# Fitting a nanobody to a charged, helical protein surface

The target, a cytoplasmic protein from Enterobacteriaceae, posed a problem of mixed chemistry. Its site placed arginines, a lysine and glutamates beside aromatic and aliphatic side chains, across helices and loops. Burying nonpolar groups is generally favorable, but taking water away from their charged neighbors has a cost that a binder must repay.

Target sequence: MMNALELQALRRIFDMTIEECTIYITQDNNSATWQRWEAGDIPISPEIIARLKEMKARRQRRINAIVDKINNRIGNNTMRYFPDLSSFQSIYTEGDFIEWKIYQSVAAELFAHDLERLC

Starting nanobody (VHH): EVKLVESGGGLVQPGGSLRLSCAASGFTYSIEDMGWYRQTPGKQRDLVADIFIEGGKYYGDSVKGRFTISRDNTKNTVYLQMNSLKPEDTAVYYCAANPAFEWGSYYWGQGTQVTVSS

Backbone model:
């Protein structure tokens, strides 16, 4: 299960506004409902919890894959950082908004741990 | 059907050179990284070199400075230029590819034998 504070934290981890979450995660453009979830006023939809947990799992799998390569003492420890969706799509042509946010969140975390420099 | 096809292996003398190629097909998404691993009988596969779609390159310590990895994203093909070959480079070389957005999934080729001996 996921509580209101965990929802708030996860949204910030992915650097998404509530509006973006309603466009790309719930796909209902209903910011009022999302706000009530983050306030703890109503329980979060189980389907949305499952989508968020899958996003979180995808994020962790990418971190693990990159950290494994770093632990094998390989490479220059540099990762691209994409300031907008179009720059991300210039490399990952099939990448959507959600994939971009997962990617950015991973890059930021690895930089924060001094594991990757950004370019 | 995902396929990775290696080519370019063979027998060379110490100090010689070989160029390996691996062509990838059947992937739904862009390939995040492609690379080469090598294995001798009874041992784990060791990373030789890896190259990411944005151009980042990674090498194992034993080949750094002697091997060069490169990639043609339009052909989904990775190359390994192996110079100054030594007997300890003898192994089966496997191509590997990790598709974007299916993180942690690796696809492998059948391998190509590289033998360095006089």

All structures and outcomes here were predicted by computation, and none was measured. Numbering runs sequentially along each chain, without an antibody scheme. Each mutant was compared with the parent, meaning the best design so far. Changes were always in the binder, whose recognition loops are CDR1, CDR2 and CDR3.

## 1. S30->G + K57->T

The starting design could not be placed reliably on the target, so S30 in CDR1 and K57 in CDR2 had no assignable partners. The mutant underperformed in silico. It also lacked a dependable pose, leaving no contacts to explain the loss.

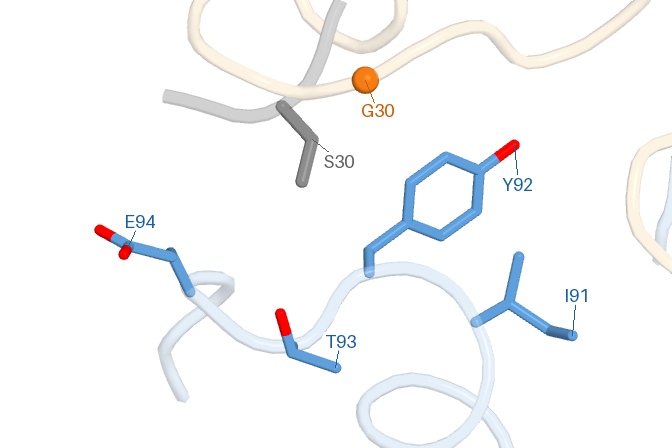
S30->G near target I91, Y92, T93 and E94, with the old side chain gray, the new one orange and target residues blue. Only one of the repeated predictions is pictured each time, with dashes for its possible hydrogen bonds; the discussion ignores those that don't recur across predictions.

## 2. E54->D + F101->N

These changes shortened an acid in CDR2 and replaced a ring in CDR3 with an amide, neither position having known contacts. Predicted affinity stayed about the same, and the parent was kept. With the placement still uncertain, this said little about what either residue might do in a formed interface.

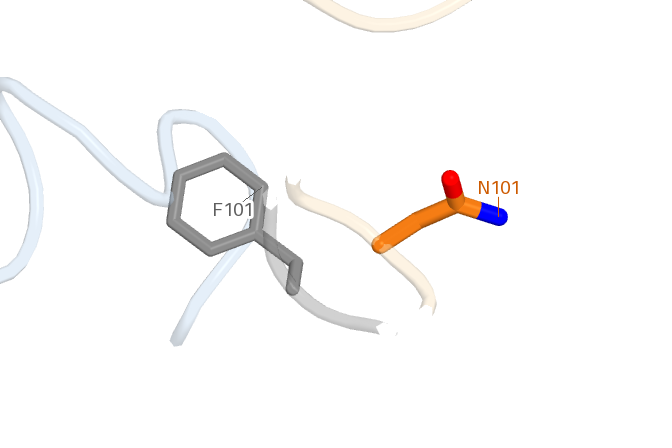
F101->N, with the parent overlaid on the mutant's pose and no target residue near enough to draw.

## 3. I53->V + Y58->N

Both of these CDR2 side chains, still without defined partners, were made smaller. The modelled interaction got weaker. Lost nonpolar surface may have mattered, but no trustworthy complex emerged to support that reading.

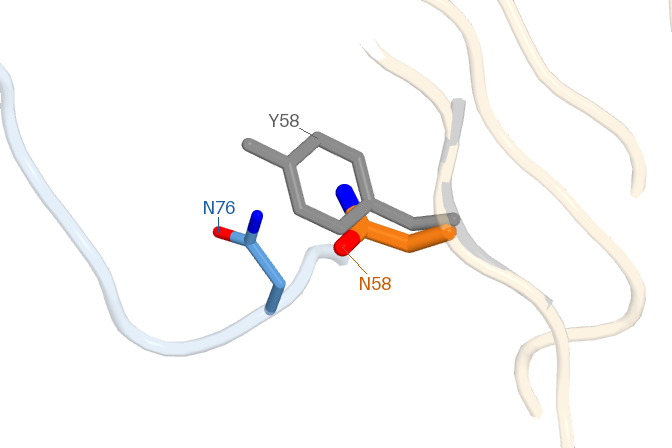
Y58->N near target N76, with the parent overlaid on the mutant's pose.

## 4. E32->L + Y58->A

A CDR1 acid became hydrophobic, and the CDR2 tyrosine was cut back to a methyl group. Neither had established contacts. The result was a predicted loss, which the unresolved pose could not explain, and the starting design remained the parent.

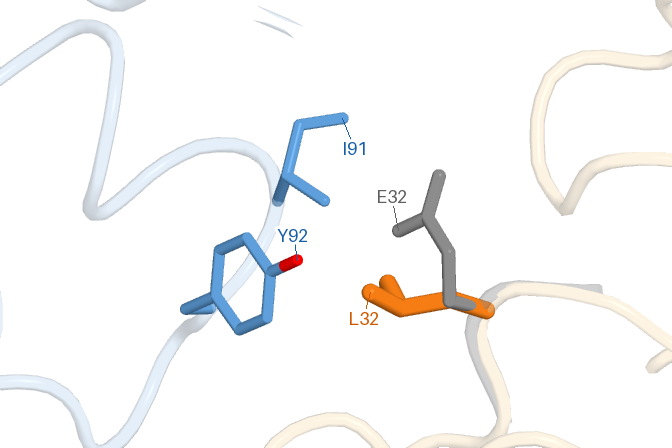
E32->L near target I91 and Y92, with the parent overlaid on the mutant's pose.

## 5. E32->D + Y59->I

In the still unplaced parent, E32 was shortened without losing its charge, and Y59 in CDR2 became a branched aliphatic residue. Predicted affinity increased greatly, and this mutant became the parent.

A well-defined complex appeared. D32 formed a salt bridge with target R62 and lay against target Y92, hydrogen bonding to it. I59 rested on target I74, and its main chain hydrogen bonded to that of target N72. The shorter acid may have positioned its charge better while isoleucine supported the backbone pairing, but their contributions could not be separated.

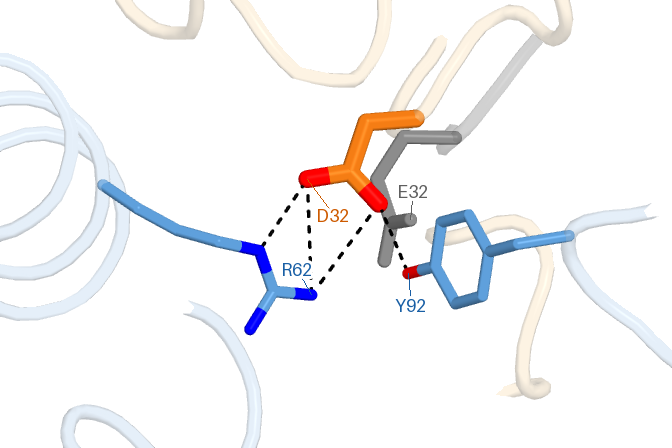
E32->D with target R62 and Y92.

## 6. K57->D + I59->L

K57 lay against target I74 and shared a backbone hydrogen bond with it, while I59 engaged target N72 and I74. With the charge reversed at one position and the branch moved at the other, the mutant underperformed badly in silico. Its placement became uncertain. Side chains influence backbone geometry, so either change could have disturbed the pairing.

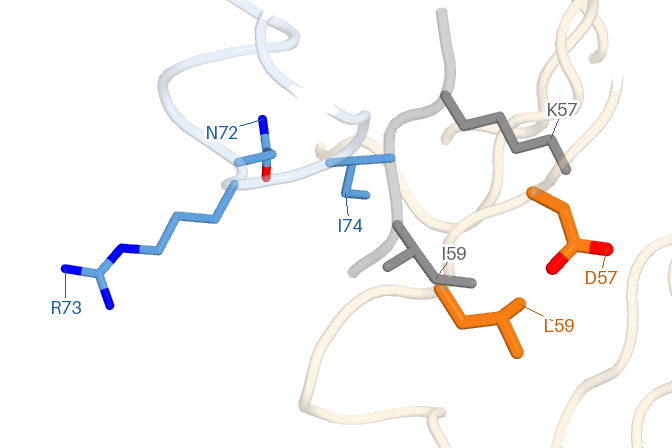
K57->D + I59->L beside target N72, R73 and I74.

## 7. F101->H + W103->Q

Both CDR3 residues became more polar. F101 had nestled among target F88, Y92, E94, G95 and E99, and W103 against target R58, R61, R62 and I102. They also made backbone hydrogen bonds to target R58 and R61, respectively.

A large predicted loss followed, with no reliable pose. The replacements probably covered the target's rings and the carbon stems of its charged residues less well.

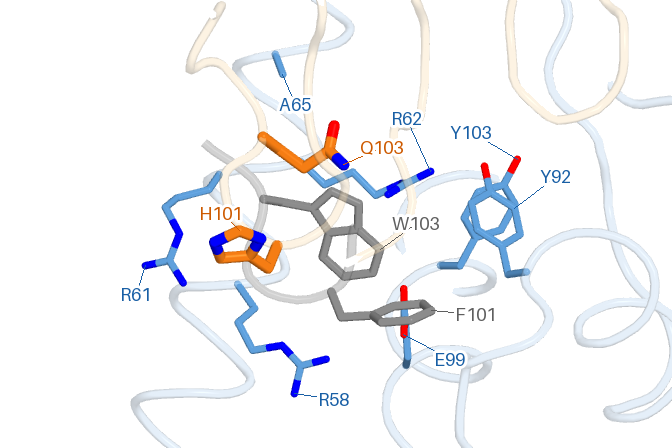
F101->H + W103->Q among target R58, R61, R62, Y92 and E99.

## 8. F52->M + W103->D

F52 in CDR2, which touched target R62 and I66, became flexible, and W103 by the arginines became an acid. The modelled interaction got much weaker.

D103 formed salt bridges with target R58 and R61 but gave up target R62 and I102. M52 only grazed target R62, and binder E102 lost its backbone hydrogen bond to target R61. The added charge pairing apparently could not repay these losses.

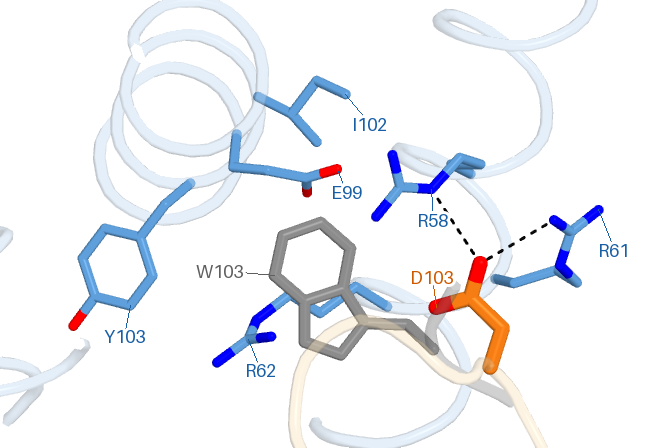
W103->D with target R58, R61, R62 and I102.

## 9. I53->V + E54->D

I53 sat against target I91 and Y92, while binder E54 paired with target R62 and leaned on target R80. With each a carbon shorter, the mutant was expected to be a far weaker binder. It had no settled placement, suggesting that reach mattered at one or both positions.

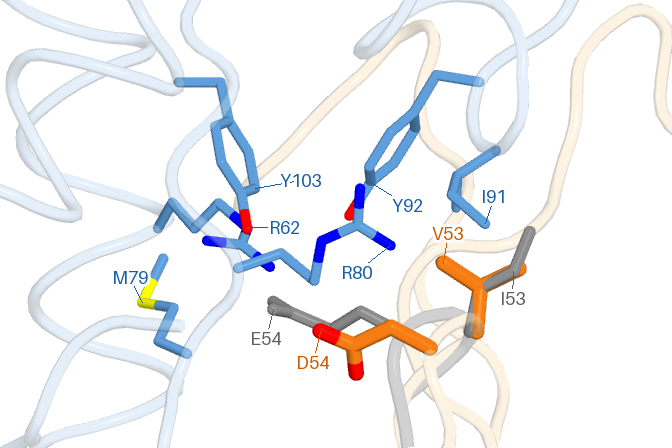
I53->V + E54->D overlaid on the parent's pose, near target R62, R80, I91 and Y92.

## 10. Y29->S + S30->V

Both CDR1 residues met target E94, Y29 by packing and S30 by hydrogen bonding. The mutant outperformed the parent in silico and replaced it.

S29 hardly reached target E94, but V30 kept the backbone hydrogen bond and settled against target Y92 and E94. Binder E102 gained a salt bridge with target R61, although it also approached the like charge of target E54. Valine's packing and the new charge pair plausibly outweighed what was surrendered.

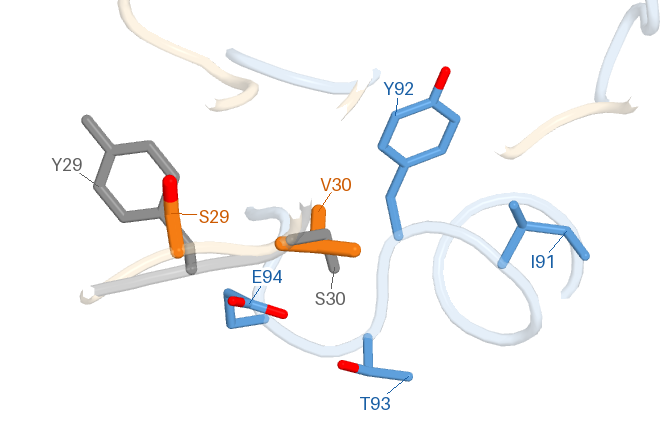
Y29->S + S30->V beside target I91, Y92, T93 and E94.

## 11. D32->Y + G56->W

Large aromatics replaced D32, the partner of target R62 and Y92, and G56 in CDR2, which only brushed target R73. Predicted affinity decreased sharply, and the complex was no longer well defined. Losing the salt bridge or crowding the interface could each have been responsible.

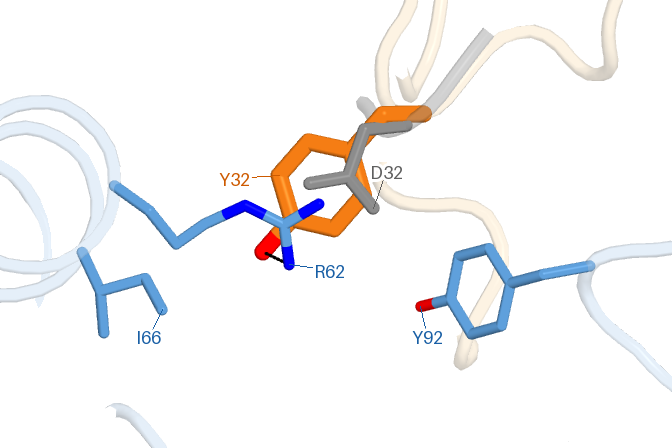
D32->Y with target R62, I66 and Y92.

## 12. D32->N + F101->I

The acid facing target R62 became a neutral amide, and the ring beside target F88 and Y92 became aliphatic. This produced a large predicted loss and left the pose unresolved. Asparagine resembles aspartate in shape but cannot form a salt bridge, though the missing ring may have mattered as much.

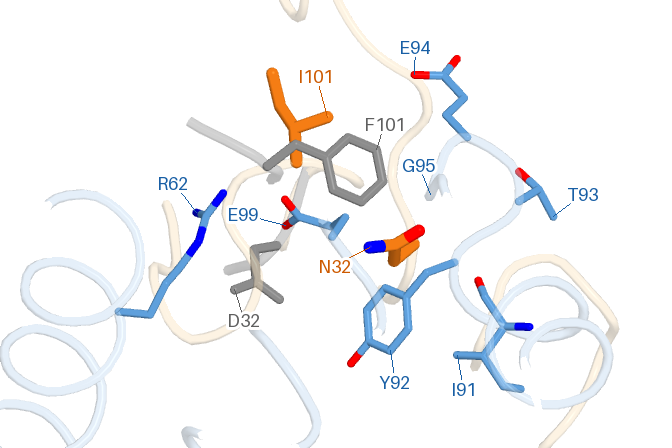
D32->N + F101->I near target R62, Y92, E94 and E99.

## 13. Y58->D + F101->L

Y58 lay along target K69, N72 and R73, and F101 occupied the patch around target F88 and Y92. The mutant underperformed by a wide margin in silico and could not be placed with confidence. An acid near positive residues and a hydrophobic leucine were chemically plausible, but neither offered the flat face that these positions may have needed.

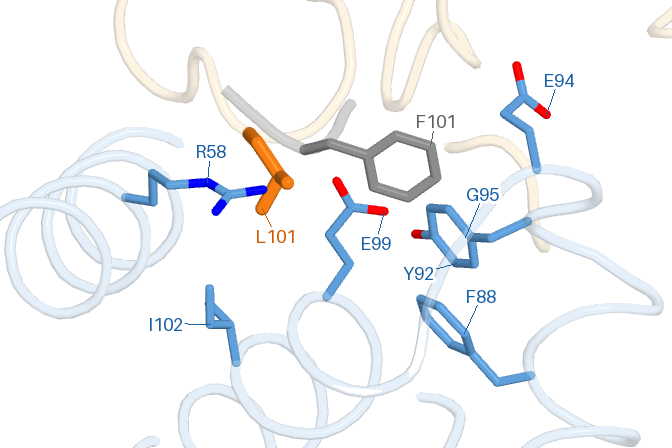
F101->L overlaid on the parent's pose, among target R58, F88, Y92 and E99.

## 14. S29->K + F101->V

S29 made only glancing contact with target E94, whereas F101 was surrounded by target F88, Y92 and their neighbors. The modelled interaction became far weaker.

K29 formed no salt bridge with target E94, and V101 merely skimmed target R58 and E99. Binder E102 also lost its bonds to target R61. Valine was probably too small to hold this part of CDR3 in place.

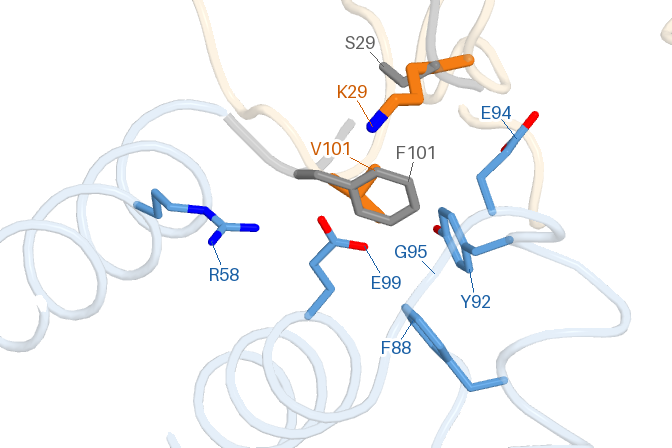
S29->K + F101->V with target R58, F88, Y92, E94 and E99.

## 15. D33->F + A100->W

D33 in CDR1 formed a salt bridge with target K69, and A100 in CDR3 touched target Y92. With both made aromatic, predicted affinity decreased steeply.

W100 reached target R62, F88, Y92, E99 and Y103, but F33 scarcely met target I66 and K69. Binder D32, F52 and F101 lost their packing against target Y92, I66 and F88, respectively. The tryptophan seemed to gain contacts at its neighbors' expense, and the salt bridge was gone too.

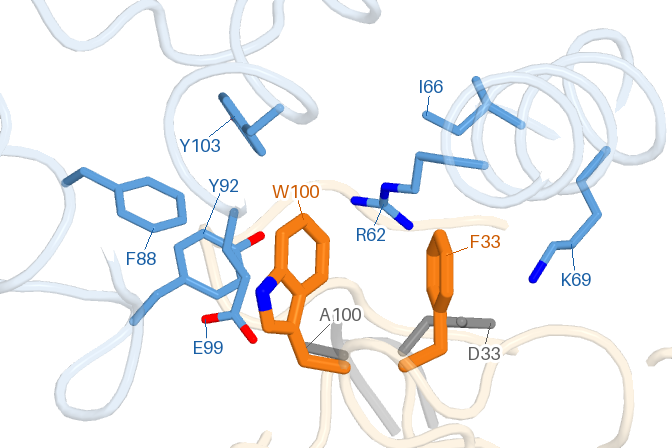
D33->F + A100->W among target R62, I66, K69, F88 and Y92.

## 16. F52->I + Y58->F

F52, against target R62 and I66, lost its ring, while Y58, along target K69, N72 and R73, lost only its hydroxyl. The mutant was expected to be a stronger binder and became the parent.

F58 kept the same partners, and I52 only lightly touched target R62 and Y92. Binder D32 now packed against target R62 and D33 gained a salt bridge to it, although W103 left target R58. A smaller residue at 52 may have let the acids close around the arginine, but that change was not tested alone.

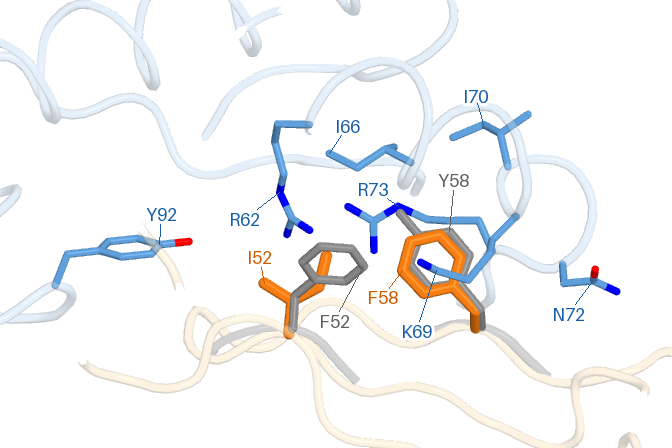
F52->I + Y58->F with target R62, I66, K69, N72 and R73.

## 17. G56->Y + G104->A

These glycines, in CDR2 and CDR3, had marginal contact with target R73 and R61, respectively. Giving them side chains brought a predicted loss.

Y56 lay against target R73, M79 and E116, hydrogen bonding to the last, while A104 stayed peripheral. Binder E54 gained hydrogen bonds to target R80 and Y103. The added contacts did not explain the result; perhaps a loop needed glycine's backbone freedom.

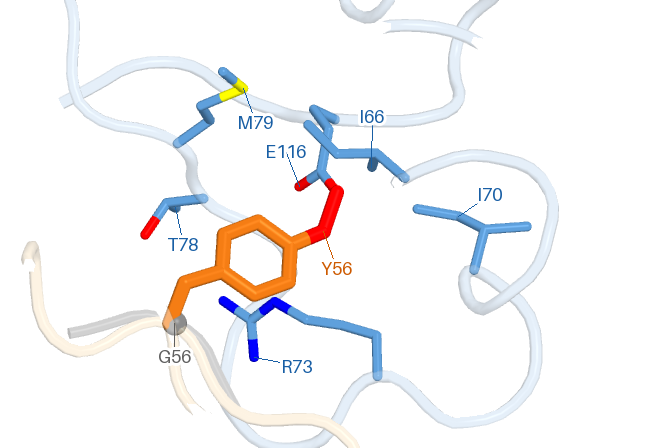
G56->Y near target R73, M79 and E116.

## 18. D33->E + W103->Y

D33 bridged target R62 and K69, while W103 contacted target R62 and I102 and made a backbone hydrogen bond to target R61. With a longer acid and a smaller aromatic, the modelled interaction got much weaker.

E33 retained only target K69, and the new tyrosine only target R62. Binder V30 and D32 also lost some packing. Preserving chemical class was apparently not enough to preserve the fit.

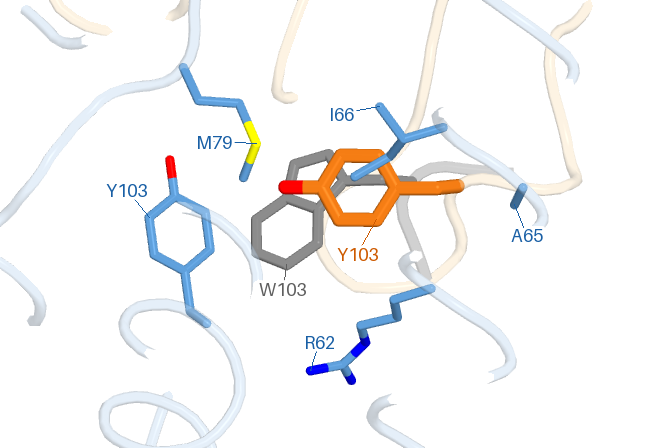
W103->Y near target R62, A65 and I66, with the parent overlaid on the mutant's pose.

## 19. V30->Q + Y106->Q

In this parent, V30 rested on target Y92 and T93, and Y106 in CDR3 hydrogen bonded to target K69. The mutant underperformed heavily in silico.

Q30 hydrogen bonded to the backbone of target I91, T93 and E94, but Q106 hardly reached target K69. Binder K57 lost its backbone pairing with target I74, and D32 its packing against target R62. The new hydrogen bonds, formed in competition with water, probably could not compensate.

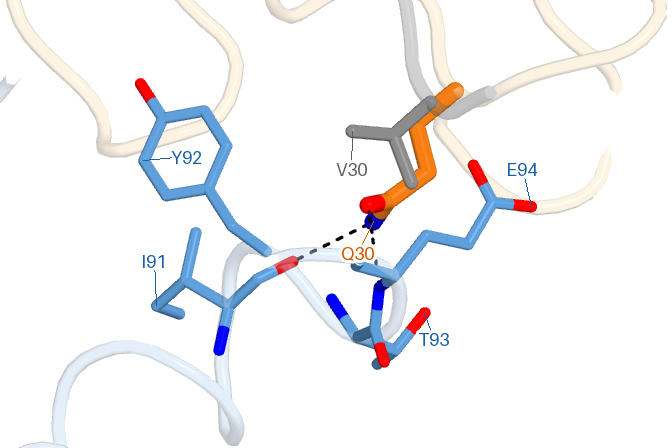
V30->Q beside target I91, Y92, T93 and E94.

## What this target wants from a binder

The best design was mutant 16, which carried Y29->S + S30->V + E32->D + F52->I + Y58->F + Y59->I. Its interface was confidently modelled, and its predicted affinity was far above that of the start.

Final sequence: EVKLVESGGGLVQPGGSLRLSCAASGFTSVIDDMGWYRQTPGKQRDLVADIIIEGGKFIGDSVKGRFTISRDNTKNTVYLQMNSLKPEDTAVYYCAANPAFEWGSYYWGQGTQVTVSS

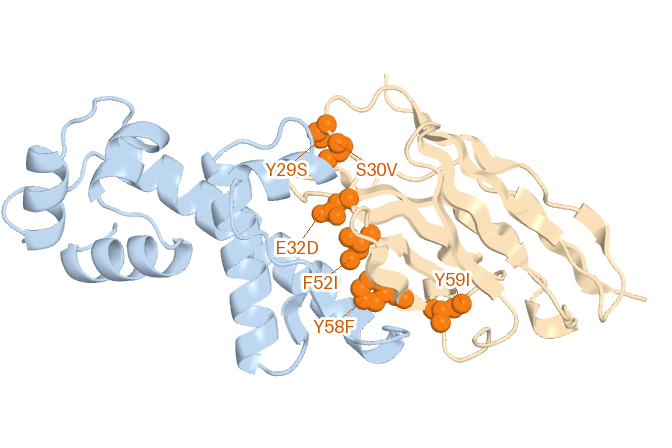
The final complex, with the target pale blue, the binder pale orange and side chains that differ from the start as orange spheres.

Because changes came in pairs, preferences at single positions remain inferences. The predictions favored short acids at binder 32 and 33, facing target R62 and, for D33, also target K69. Binder D50 and Y106 further engaged that lysine, and E102 paired with target R61.

They also favored specific nonpolar shapes: phenylalanine at binder 101 against target F88 and Y92, tryptophan at 103 against target R62 and I102, and aliphatic V30, I53 and A100 around target Y92. In CDR2, the preferred arrangement paired the backbones of K57 and I59 with target I74 and N72 and kept an aromatic ring at 58, while position 52 needed no ring.

The predictions disfavored mutants that removed or lengthened the CDR1 acids, replaced the rings at 101 or 103 in the formed interface, shortened 53 and 54 together, or added bulk at 56 or 100. Extra contacts were no guarantee of a predicted gain, especially when established ones were lost along the way.